# Mutating a nanobody against a NifU C-terminal domain protein

The target is the NIF system FeS cluster assembly NifU C-terminal domain-containing protein from Candidatus Babeliales.

Target sequence: MGLVDNNQLLVQVRQELEQMQPYVQSHGGEIELVCVKDYNVVIRLKGACDTCPLSFYTVTFGLEQRLQKTINPAIRIIVED

Starting nanobody, numbered sequentially along the chain: QVQLQESGGGLVQAGGSLRLSCAASEHSDYIFGLGWFRQAPGKEREFVAAIGDDYHHEYYADSVKGRFTISRDNAKRTQYLQMSSLKPEDTAVYYCAAYMITYDGDKRRFQHYWGQGTQVTVSS

In silico complex, binder last:
């Protein structure tokens, strides 16, 4: 796979995450975008039970699946403390 | 990097049972949670079940509650999905997942790792 334009990818990711905030808030959370490097999207989850595996699985999988569908299938979500 | 290997898939008649296993190749990273997802043809991958590292918290999708049981054996670095009362709509590729803690300097990070998948086919 070739190199990705991180600036273009960052803009697309930020725009999509802003549209997803109400959805994440309905699960008791809030997304903070930390950075995008290559196809790795690093976020922090705030608000709800950030140590609850069910919340982590359902929210992070949902975010990853949506970004892969709307932007690029190589995207991976990484959650940072 | 951890590698996950699923086994136990196959063809079974409706009402039958299967037990899926997922083994991790090494124990160098902390496994915070383990889980199973599935993907039927033409559908998005969906959550099935998860179990945390505190053995008291099991989570199930509504469609499998009462029929599927997840468990883990940390000494063997293996998780299991016991599937009972199988239905044709359970037909899918089942993926094992591990939710791992890694470090970037002092920063603690959490990332999913996926197995290759094992086919489960439930015939009527």
């Amino acid at each position: 796979m070739g190199l990705v334009d991180n600036n273009q990818l960052l803009v697309q990711v930020r725009q999509e995450l802003e549209q997803m905030q109400p959805y994440v808030q309905s699960h008791g959370g809030e997304i903070e975008l930390v950075c995008v490097k290559d196809y790795n999207v690093v976020i922090r989850l705030k608000g709800a039970c950030d140590t609850c595996p069910l919340s982590f699985y359902t929210v992070t999988f949902g975010l990853e699946q949506r970004l892969q569908k709307t932007i690029n299938p190589a995207i991976r979500i990484i959650v940072e403390d | 990097q951890v590698q996950l290997q699923e086994s136990g898939g196959g063809l079974v008649q409706a009402g039958g049972s299967l037990r899926l296993s997922c083994a991790a190749s090494e124990h160098s990273d902390y496994i915070f949670g383990l889980g199973w997802f599935r993907q039927a043809p033409g559908k998005e991958r969906e959550f099935v079940a998860a179990i945390g590292d505190d053995y008291h918290h099991e989570y199930y999708a509504d469609s499998v509650k009462g029929r599927f049981t997840i468990s883990r054996d940390n000494a063997k670095r293996t998780q299991y999905l016991q599937m009972s009362s199988l239905k044709p709509e359970d037909t899918a590729v089942y993926y094992c997942a591990a939710y791992m803690i890694t470090y970037d300097g002092d920063k603690r990070r959490f990332q999913h790792y996926w197995g290759q998948g094992t086919q489960v086919t439930v015939s009527s």

All structures and effects on binding described here come from computer prediction, not from laboratory measurement.

## Trial 1: F32Y/Y59F/F110M

The nanobody's Phe32 (CDR1) gains a hydroxyl, Tyr59 (CDR2) loses one, and Phe110 (CDR3) becomes methionine. Their original contacts are unknown, because the starting design cannot be placed reliably on the target. When F32Y/Y59F/F110M is applied, predicted binding stays about the same. The variant's placement is just as uncertain, and the start remains the running best.

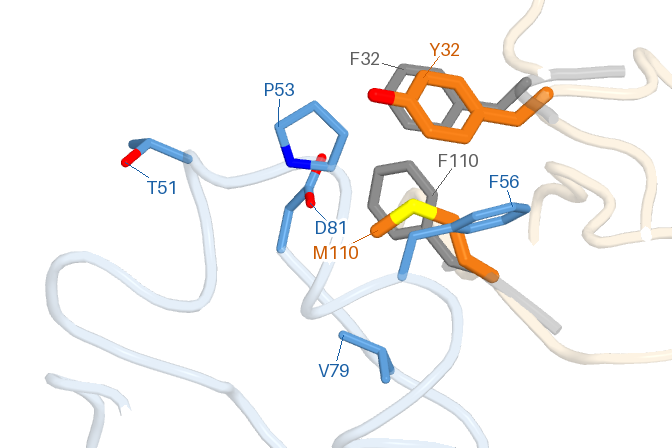
F110M and F32Y near target Thr51, Pro53, Phe56, Val79 and Asp81, with old side chains in gray, new ones in orange and target residues in blue. Dashes in these pictures mark polar contacts in a single prediction; only those that persist from model to model count as bonds in the text.

## Trial 2: G35S/R108T

Gly35 in CDR1 gains a small polar side chain, and Arg108 in CDR3 gives up its charge. Neither has a known partner yet. G35S/R108T is predicted to bind more loosely than the running best and is dropped. With no dependable pose, contacts cannot explain why.

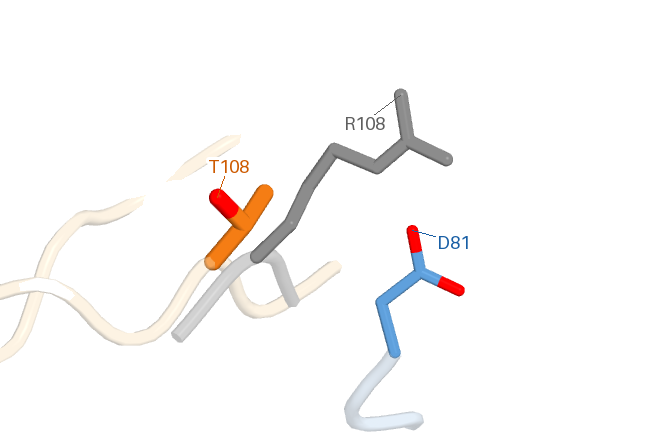
R108T beside target Asp81.

## Trial 3: K107R/F110R

Lys107 and Phe110, both in CDR3 and without established contacts, become arginine. The variant's predicted affinity rises far above the start, making it the running best.

A defined pose now emerges. Arg107 forms a salt bridge with target Glu80. Arg110 bridges to target Asp50 and Asp81, rests against Phe56 and Val79, and hydrogen-bonds to Val79 backbone to backbone. Arginine plausibly suits this spot because its long stem can cover nonpolar groups while its charged tip reaches the acids, though this trial cannot separate the two mutations.

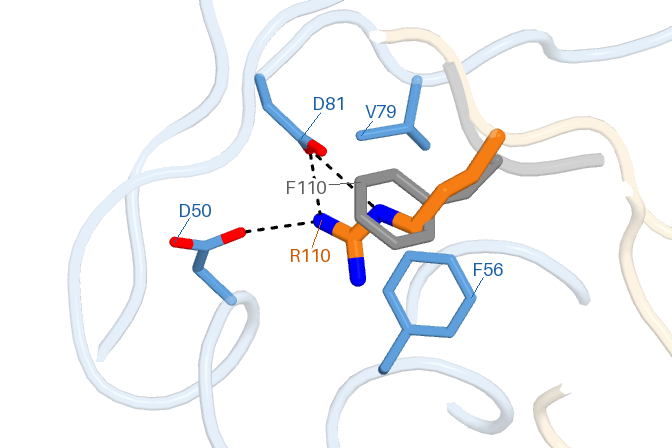
F110R among target Asp50, Phe56, Val79 and Asp81.

## Trial 4: Y99R/R108N/R110L

In CDR3, Tyr99 leans on target Phe56, Arg108 holds target Asp81 by a salt bridge and a backbone hydrogen bond, and Arg110 spans target Asp50 and Asp81. Swapping in Y99R/R108N/R110L is expected to leave a far weaker binder, so it is discarded. The pose becomes uncertain again. Removing both charges that face Asp81 is a likely cause, and placing a charge beside Phe56 may add to it.

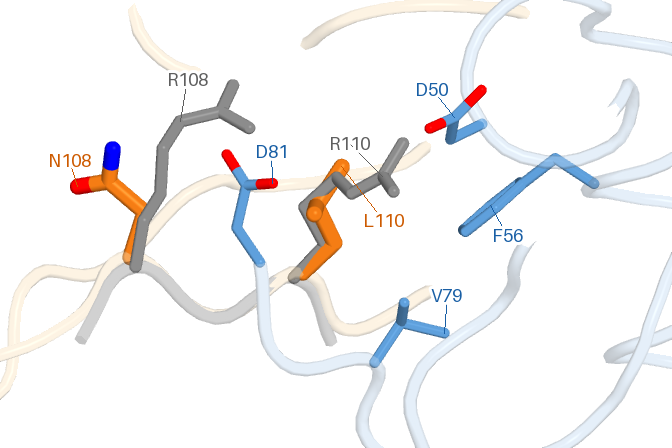
R110L and R108N with target Asp50, Phe56, Val79 and Asp81.

## Trial 5: G33R/A50L/G52A

The backbone of Gly33 in CDR1 hydrogen-bonds to target Tyr57. In CDR2, Ala50 grazes target Pro53, while Gly52 has no consistent partner. With G33R/A50L/G52A, computed binding stays put, and the running best is retained.

Arg33 keeps the backbone bond and lies against target Pro53 and Tyr57. Leu50 meets those two and Leu54, Ala52 brushes Pro53, and the binder's His112 gains a hydrogen bond to target Thr60. Extra contact does not automatically improve the prediction.

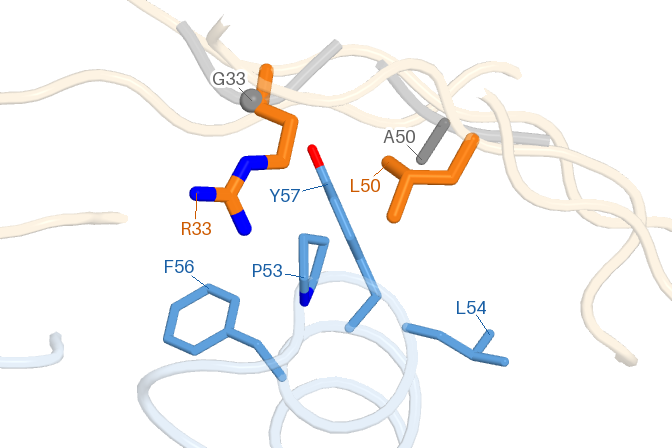
A50L and G33R near target Pro53, Leu54, Phe56 and Tyr57.

## Trial 6: G33A/L34G

Gly33 bonds to target Tyr57 through its backbone, and neighboring Leu34 only skims that ring. When G33A/L34G is applied, modelled binding is essentially unchanged, and neither mutation is kept. Both contacts survive, suggesting that they depend mostly on the main chain. Elsewhere, the binder's Arg107 comes close to the similarly charged target Arg44.

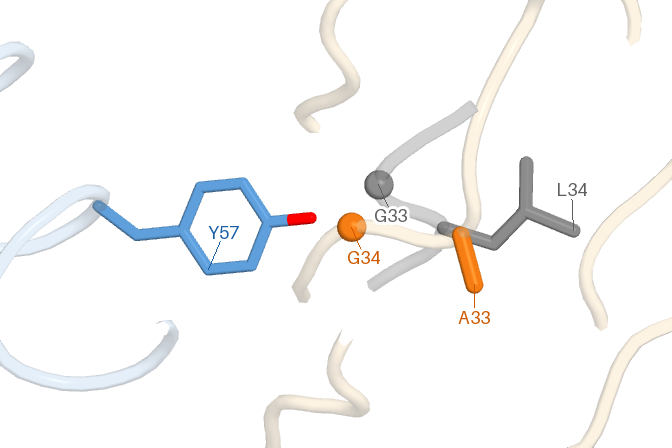
G33A and L34G beside target Tyr57.

## Trial 7: G33E/Y59L/R107K

Here the mutations replace Gly33, bonded to target Tyr57; Tyr59, lying against target Pro53; and Arg107, paired with target Glu80. G33E/Y59L/R107K comes out as probably far looser than the running best and is set aside. No reliable pose remains. An acid near the target's nonpolar helix face or the loss of the Tyr59 ring could be responsible, but neither is tested alone.

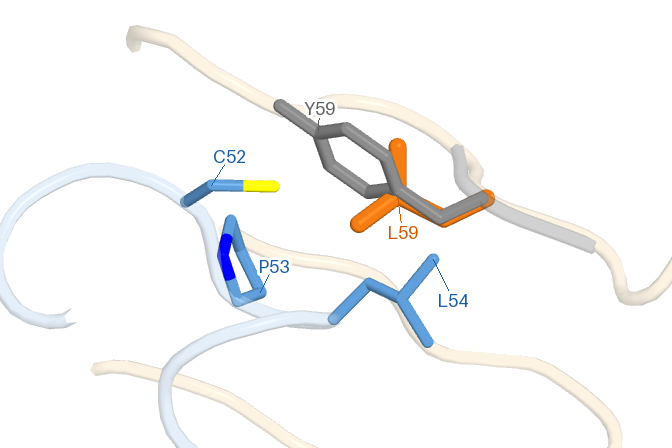
Y59L with target Cys52, Pro53 and Leu54, the variant overlaid on the earlier design's pose.

## Trial 8: A98V/R107F/R110K

Ala98 in CDR3 lightly touches target Tyr57, while Arg107 and Arg110 engage the target's acids. This variant's predicted affinity sinks below the running best, which stands.

Val98 has no regular contact, and Phe107 meets target Glu80 without a salt bridge. Lys110 still reaches target Phe56, the Val79 backbone and Asp81, but misses Asp50. New contact between the binder's Ala50 and target Tyr57 does not compensate. Lysine's compact tip may be less able than arginine's broad one to serve separate acids.

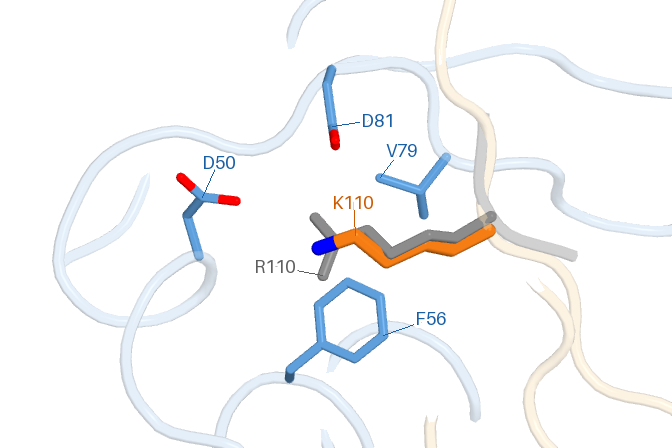
R110K among target Asp50, Phe56, Val79 and Asp81.

## Trial 9: A97V/R110P

Ala97 in CDR3 sits against target Tyr57, and Arg110 supplies salt bridges plus the backbone bond to target Val79. Swapping in A97V/R110P should leave a much weaker binder, and it is not kept. The model can no longer place it with confidence. Proline has neither a charge nor a backbone NH, so it probably disrupts both kinds of interaction, while valine might crowd Tyr57.

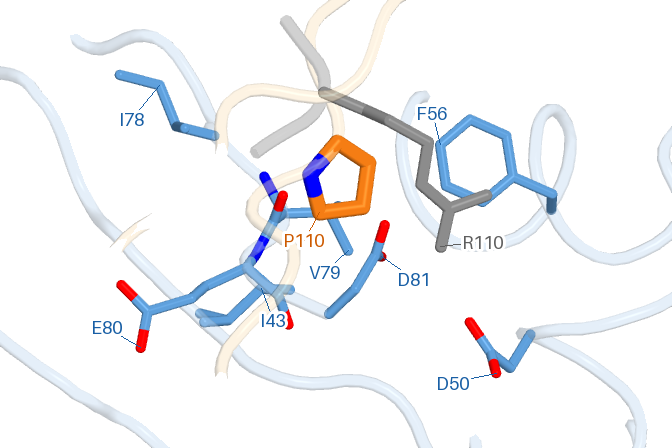
R110P near target Asp50, Phe56 and Ile78 through Asp81, the variant overlaid on the earlier design's pose.

## Trial 10: G33S/Y99I/H112I

Gly33 bonds to target Tyr57, and Tyr99 contacts target Phe56. His112 in CDR3 lies on target Thr60 and hydrogen-bonds to Glu64. With G33S/Y99I/H112I, predicted binding goes up, and this becomes the running best.

Ser33 keeps the backbone bond and adds contact with target Pro53 and Tyr57. Both isoleucines touch target Phe56 and Tyr57, with Ile112 also on Thr60. Elsewhere, the binder's Phe32 reaches target Pro53, its Gly35 backbone bonds to target Tyr57, and its Glu44 bonds to target Gln65. A closer nonpolar fit around the helix's aromatic rings seems to outweigh the lost Glu64 bond, although the credit belongs to the set.

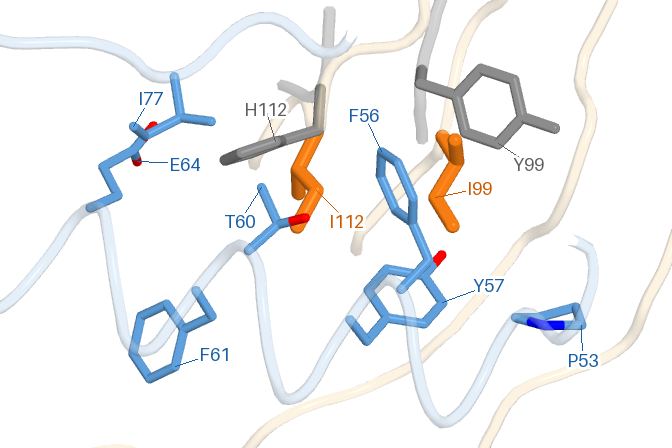
H112I and Y99I near target Pro53, Phe56, Tyr57, Thr60, Phe61 and Glu64.

## Trial 11: T102Y/R109L

In CDR3, Thr102 has no stable contact, whereas Arg109 lies across target Val42, Ile78 and Glu80 and forms a salt bridge with the last. When T102Y/R109L is applied, predicted binding holds level, so the running best stays.

Tyr102 just reaches target Ile78, and the binder's Ile99 picks up target Pro53. Leu109 still covers Ile78 and Glu80, hinting that packing on this strand matters more than charge at position 109.

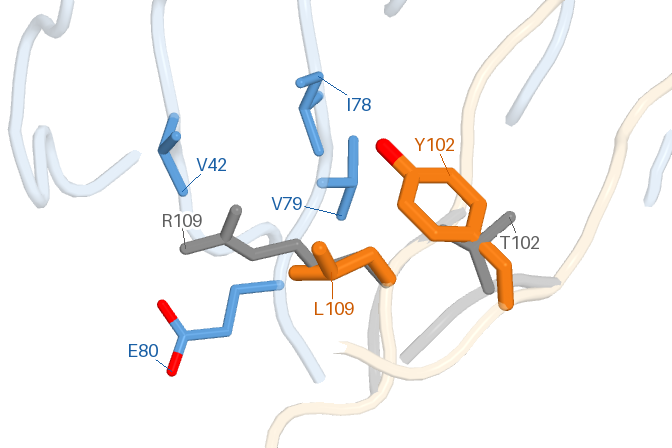
R109L and T102Y with target Val42, Ile78, Val79 and Glu80.

## Trial 12: Y30E/L34G/R107K

Tyr30 in CDR1 makes no lasting contact, Leu34 skims target Tyr57, and Arg107 pairs with target Glu80. Y30E/L34G/R107K is predicted to bind more tightly and takes over as the running best.

Glu30 has no steady partner either, and Gly34 still skims Tyr57. Lys107 touches Glu80 without the salt bridge, and the bond from the binder's Glu44 to target Gln65 disappears. These contacts do not explain the gain. They do show that lysine at 107, also present in trial 7, can be accommodated.

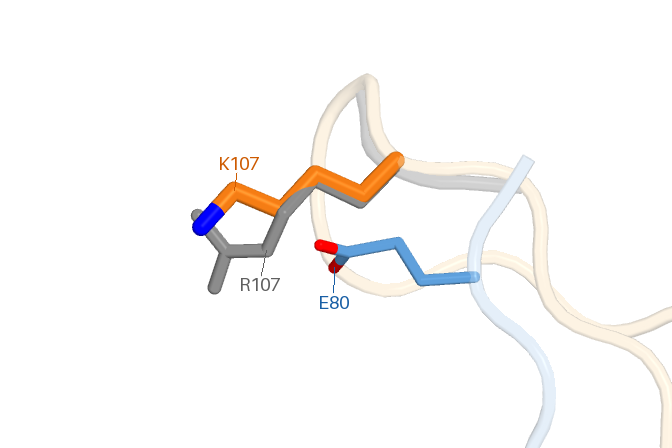
R107K beside target Glu80.

## Trial 13: F32I/R110I/Q111W

Phe32 now only brushes target Asp50, Thr51 and Pro53. Arg110 holds its salt bridges and also bonds to the backbone of target Asp50, while Gln111 in CDR3 rests on target Ile78. The variant's predicted affinity falls far below the running best, and it is discarded.

Ile32 loses touch, Trp111 stays on Ile78, and Ile110 retains only the backbone bond to target Val79. The missing arginine side chain is the likeliest cause, in line with the earlier replacements of Arg110.

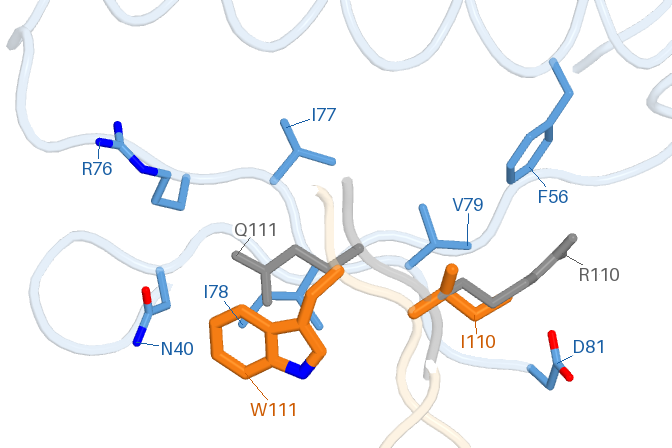
R110I and Q111W near target Phe56, Ile78, Val79 and Asp81.

## Trial 14: M100V/R109L

Met100 in CDR3 has no regular partner, and Arg109 covers target Val42, Ile78 and Glu80. Swapping in M100V/R109L is expected to leave an equally good binder, and the running best is unchanged. Val100 stays out of the interface, Leu109 keeps Ile78 and Glu80, and the binder's Ile99 gains a backbone bond to target Tyr57. The salt bridge from position 109 again looks dispensable.

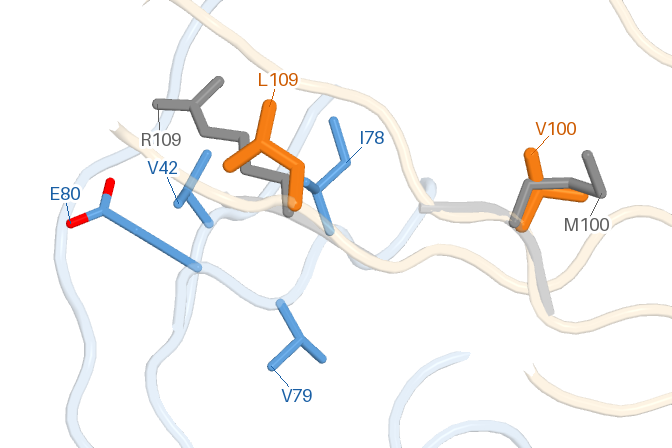
R109L and M100V with target Val42, Ile78, Val79 and Glu80.

## Trial 15: K107R/R109L

Lys107 touches target Glu80, and Arg109 forms the salt bridge to it. With K107R/R109L, computed binding stays where it is, so neither mutation is carried forward. Arg107 now supplies the bridge while Leu109 lies on target Ile78 and Glu80. Apparently either position can pair with this acid.

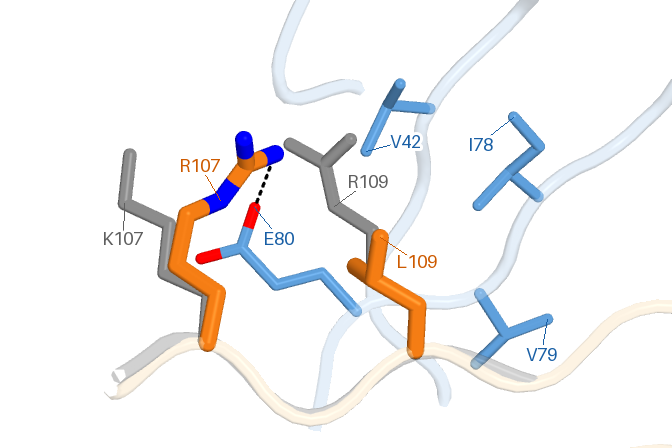
R109L and K107R with target Val42, Ile78, Val79 and Glu80.

## Trial 16: S33F/Y59H/I99L

Ser33 touches target Pro53 and bonds to Tyr57. Tyr59 covers target Pro53 and Leu54, and Ile99 covers target Phe56 and Tyr57. When S33F/Y59H/I99L is applied, predicted binding weakens greatly, and the variant is dropped.

Phe33 keeps its predecessor's contacts and also presses on Tyr57, but His59 loses Pro53. Leu99 trades packing against Tyr57 for a backbone bond, and the binder's Gly35 loses its own bond to that residue. The fit around the helix is probably disturbed. Bulk at 33 alone is a doubtful explanation, since arginine was tolerated there.

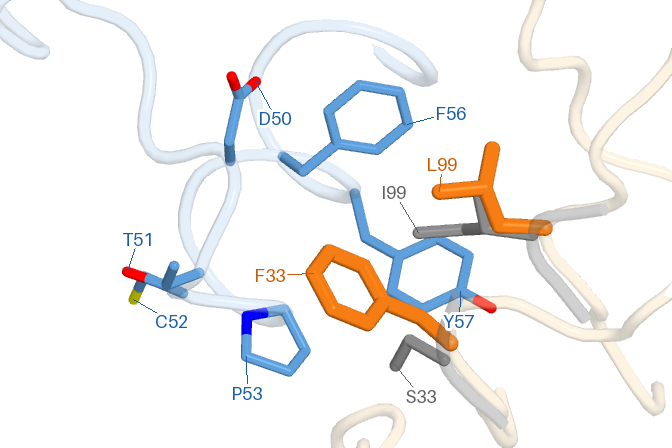
S33F and I99L near target Asp50 through Pro53, Phe56 and Tyr57.

## Trial 17: A98F/I112E

Ala98 grazes target Tyr57, and Ile112 now nestles against target Tyr57 and Phe61. A98F/I112E is predicted to be far looser than the running best and is not kept. The binder adopts a different pose, with Phe98 brushing target Leu54 and Glu112 against target Cys52. Burying a carboxylate among aromatic rings is costly, and a large ring at 98 may not fit, so either could drive the shift.

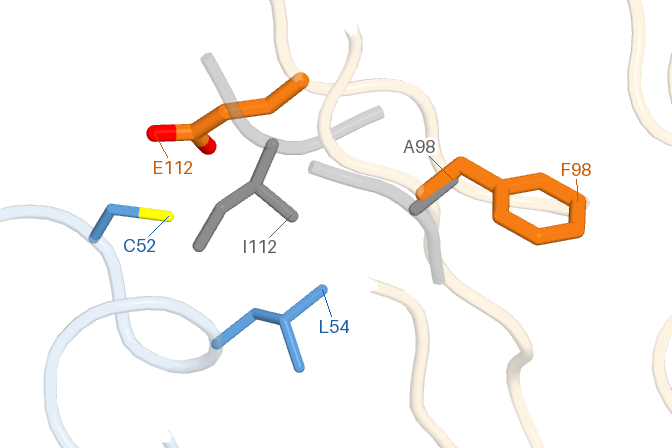
I112E and A98F with target Cys52 and Leu54, the old binder overlaid on the new pose.

## Trial 18: G35M/Y59L/Q111Y

The Gly35 backbone bonds to target Tyr57, Tyr59 covers target Pro53 and Leu54, and Gln111 rests on target Ile78. This variant's predicted affinity sinks far below the running best, so it is set aside.

Tyr111 stays on Ile78, but Leu59 loses Pro53, and Met35 contacts Tyr57 without the hydrogen bond. The binder's Ser33 loses its hold on Pro53 and Tyr57, and its Ala50 also parts from Tyr57. Methionine may occupy room that the target's ring needs, while leucine seems too short to stand in for Tyr59.

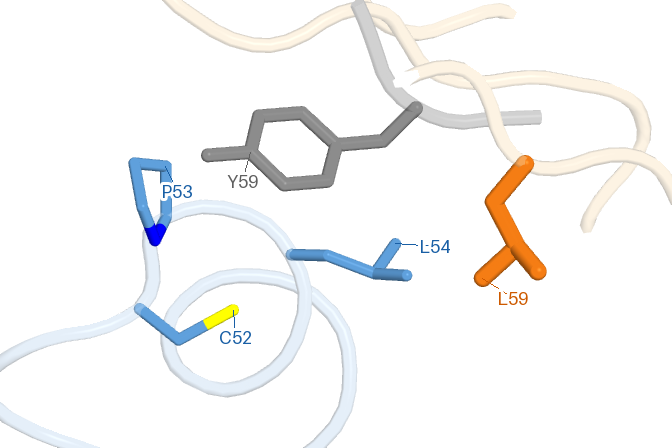
Y59L with target Cys52, Pro53 and Leu54.

## The final design

The best design overall comes from trial 12 and is predicted to bind far better than the start, with a confidently modelled interface. It carries Y30E/G33S/L34G/Y99I/F110R/H112I, with position 107 back at its original lysine.

Final sequence: QVQLQESGGGLVQAGGSLRLSCAASEHSDEIFSGGWFRQAPGKEREFVAAIGDDYHHEYYADSVKGRFTISRDNAKRTQYLQMSSLKPEDTAVYYCAAIMITYDGDKRRRQIYWGQGTQVTVSS

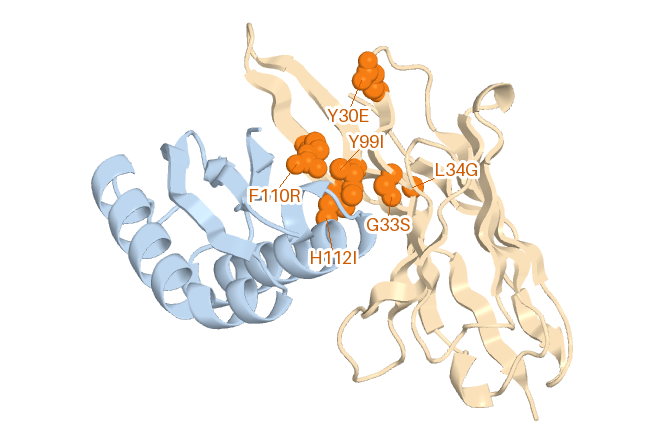
The whole final complex, with the target in pale blue, the binder in pale orange and side chains that differ from the start as orange spheres.

## What this target wants from a binder

At the target's acidic C-terminal end, the predictions favor a positively charged CDR3 that pairs with the target backbone. Binder Arg110 has the strongest support: it links target Asp50 and Asp81, and every variant replacing it fares worse, even with lysine, though always alongside other mutations. Binder Arg108 also holds Asp81 and is best retained. Position 107 accepts lysine or arginine, and 109 accepts arginine or leucine over target Ile78 and Glu80.

On the target's helix, the predictions favor close nonpolar packing. Binder Ile99 and Ile112 cover target Phe56, Tyr57 and Phe61, supported by framework Phe37, Arg45 and Trp114. Binder Tyr59 spans target Pro53 and Leu54, with Phe47 also on Leu54. Around target Tyr57, the favored design has small residues at binder positions 35, 97 and 98, and backbone hydrogen bonds from Ser33 and Gly35.

The changes to avoid, all judged from combined mutations, are removing Arg108 or Arg110, putting an acid at 33 or 112 or a charge at 99, shrinking Tyr59, and enlarging positions 35, 97 or 98.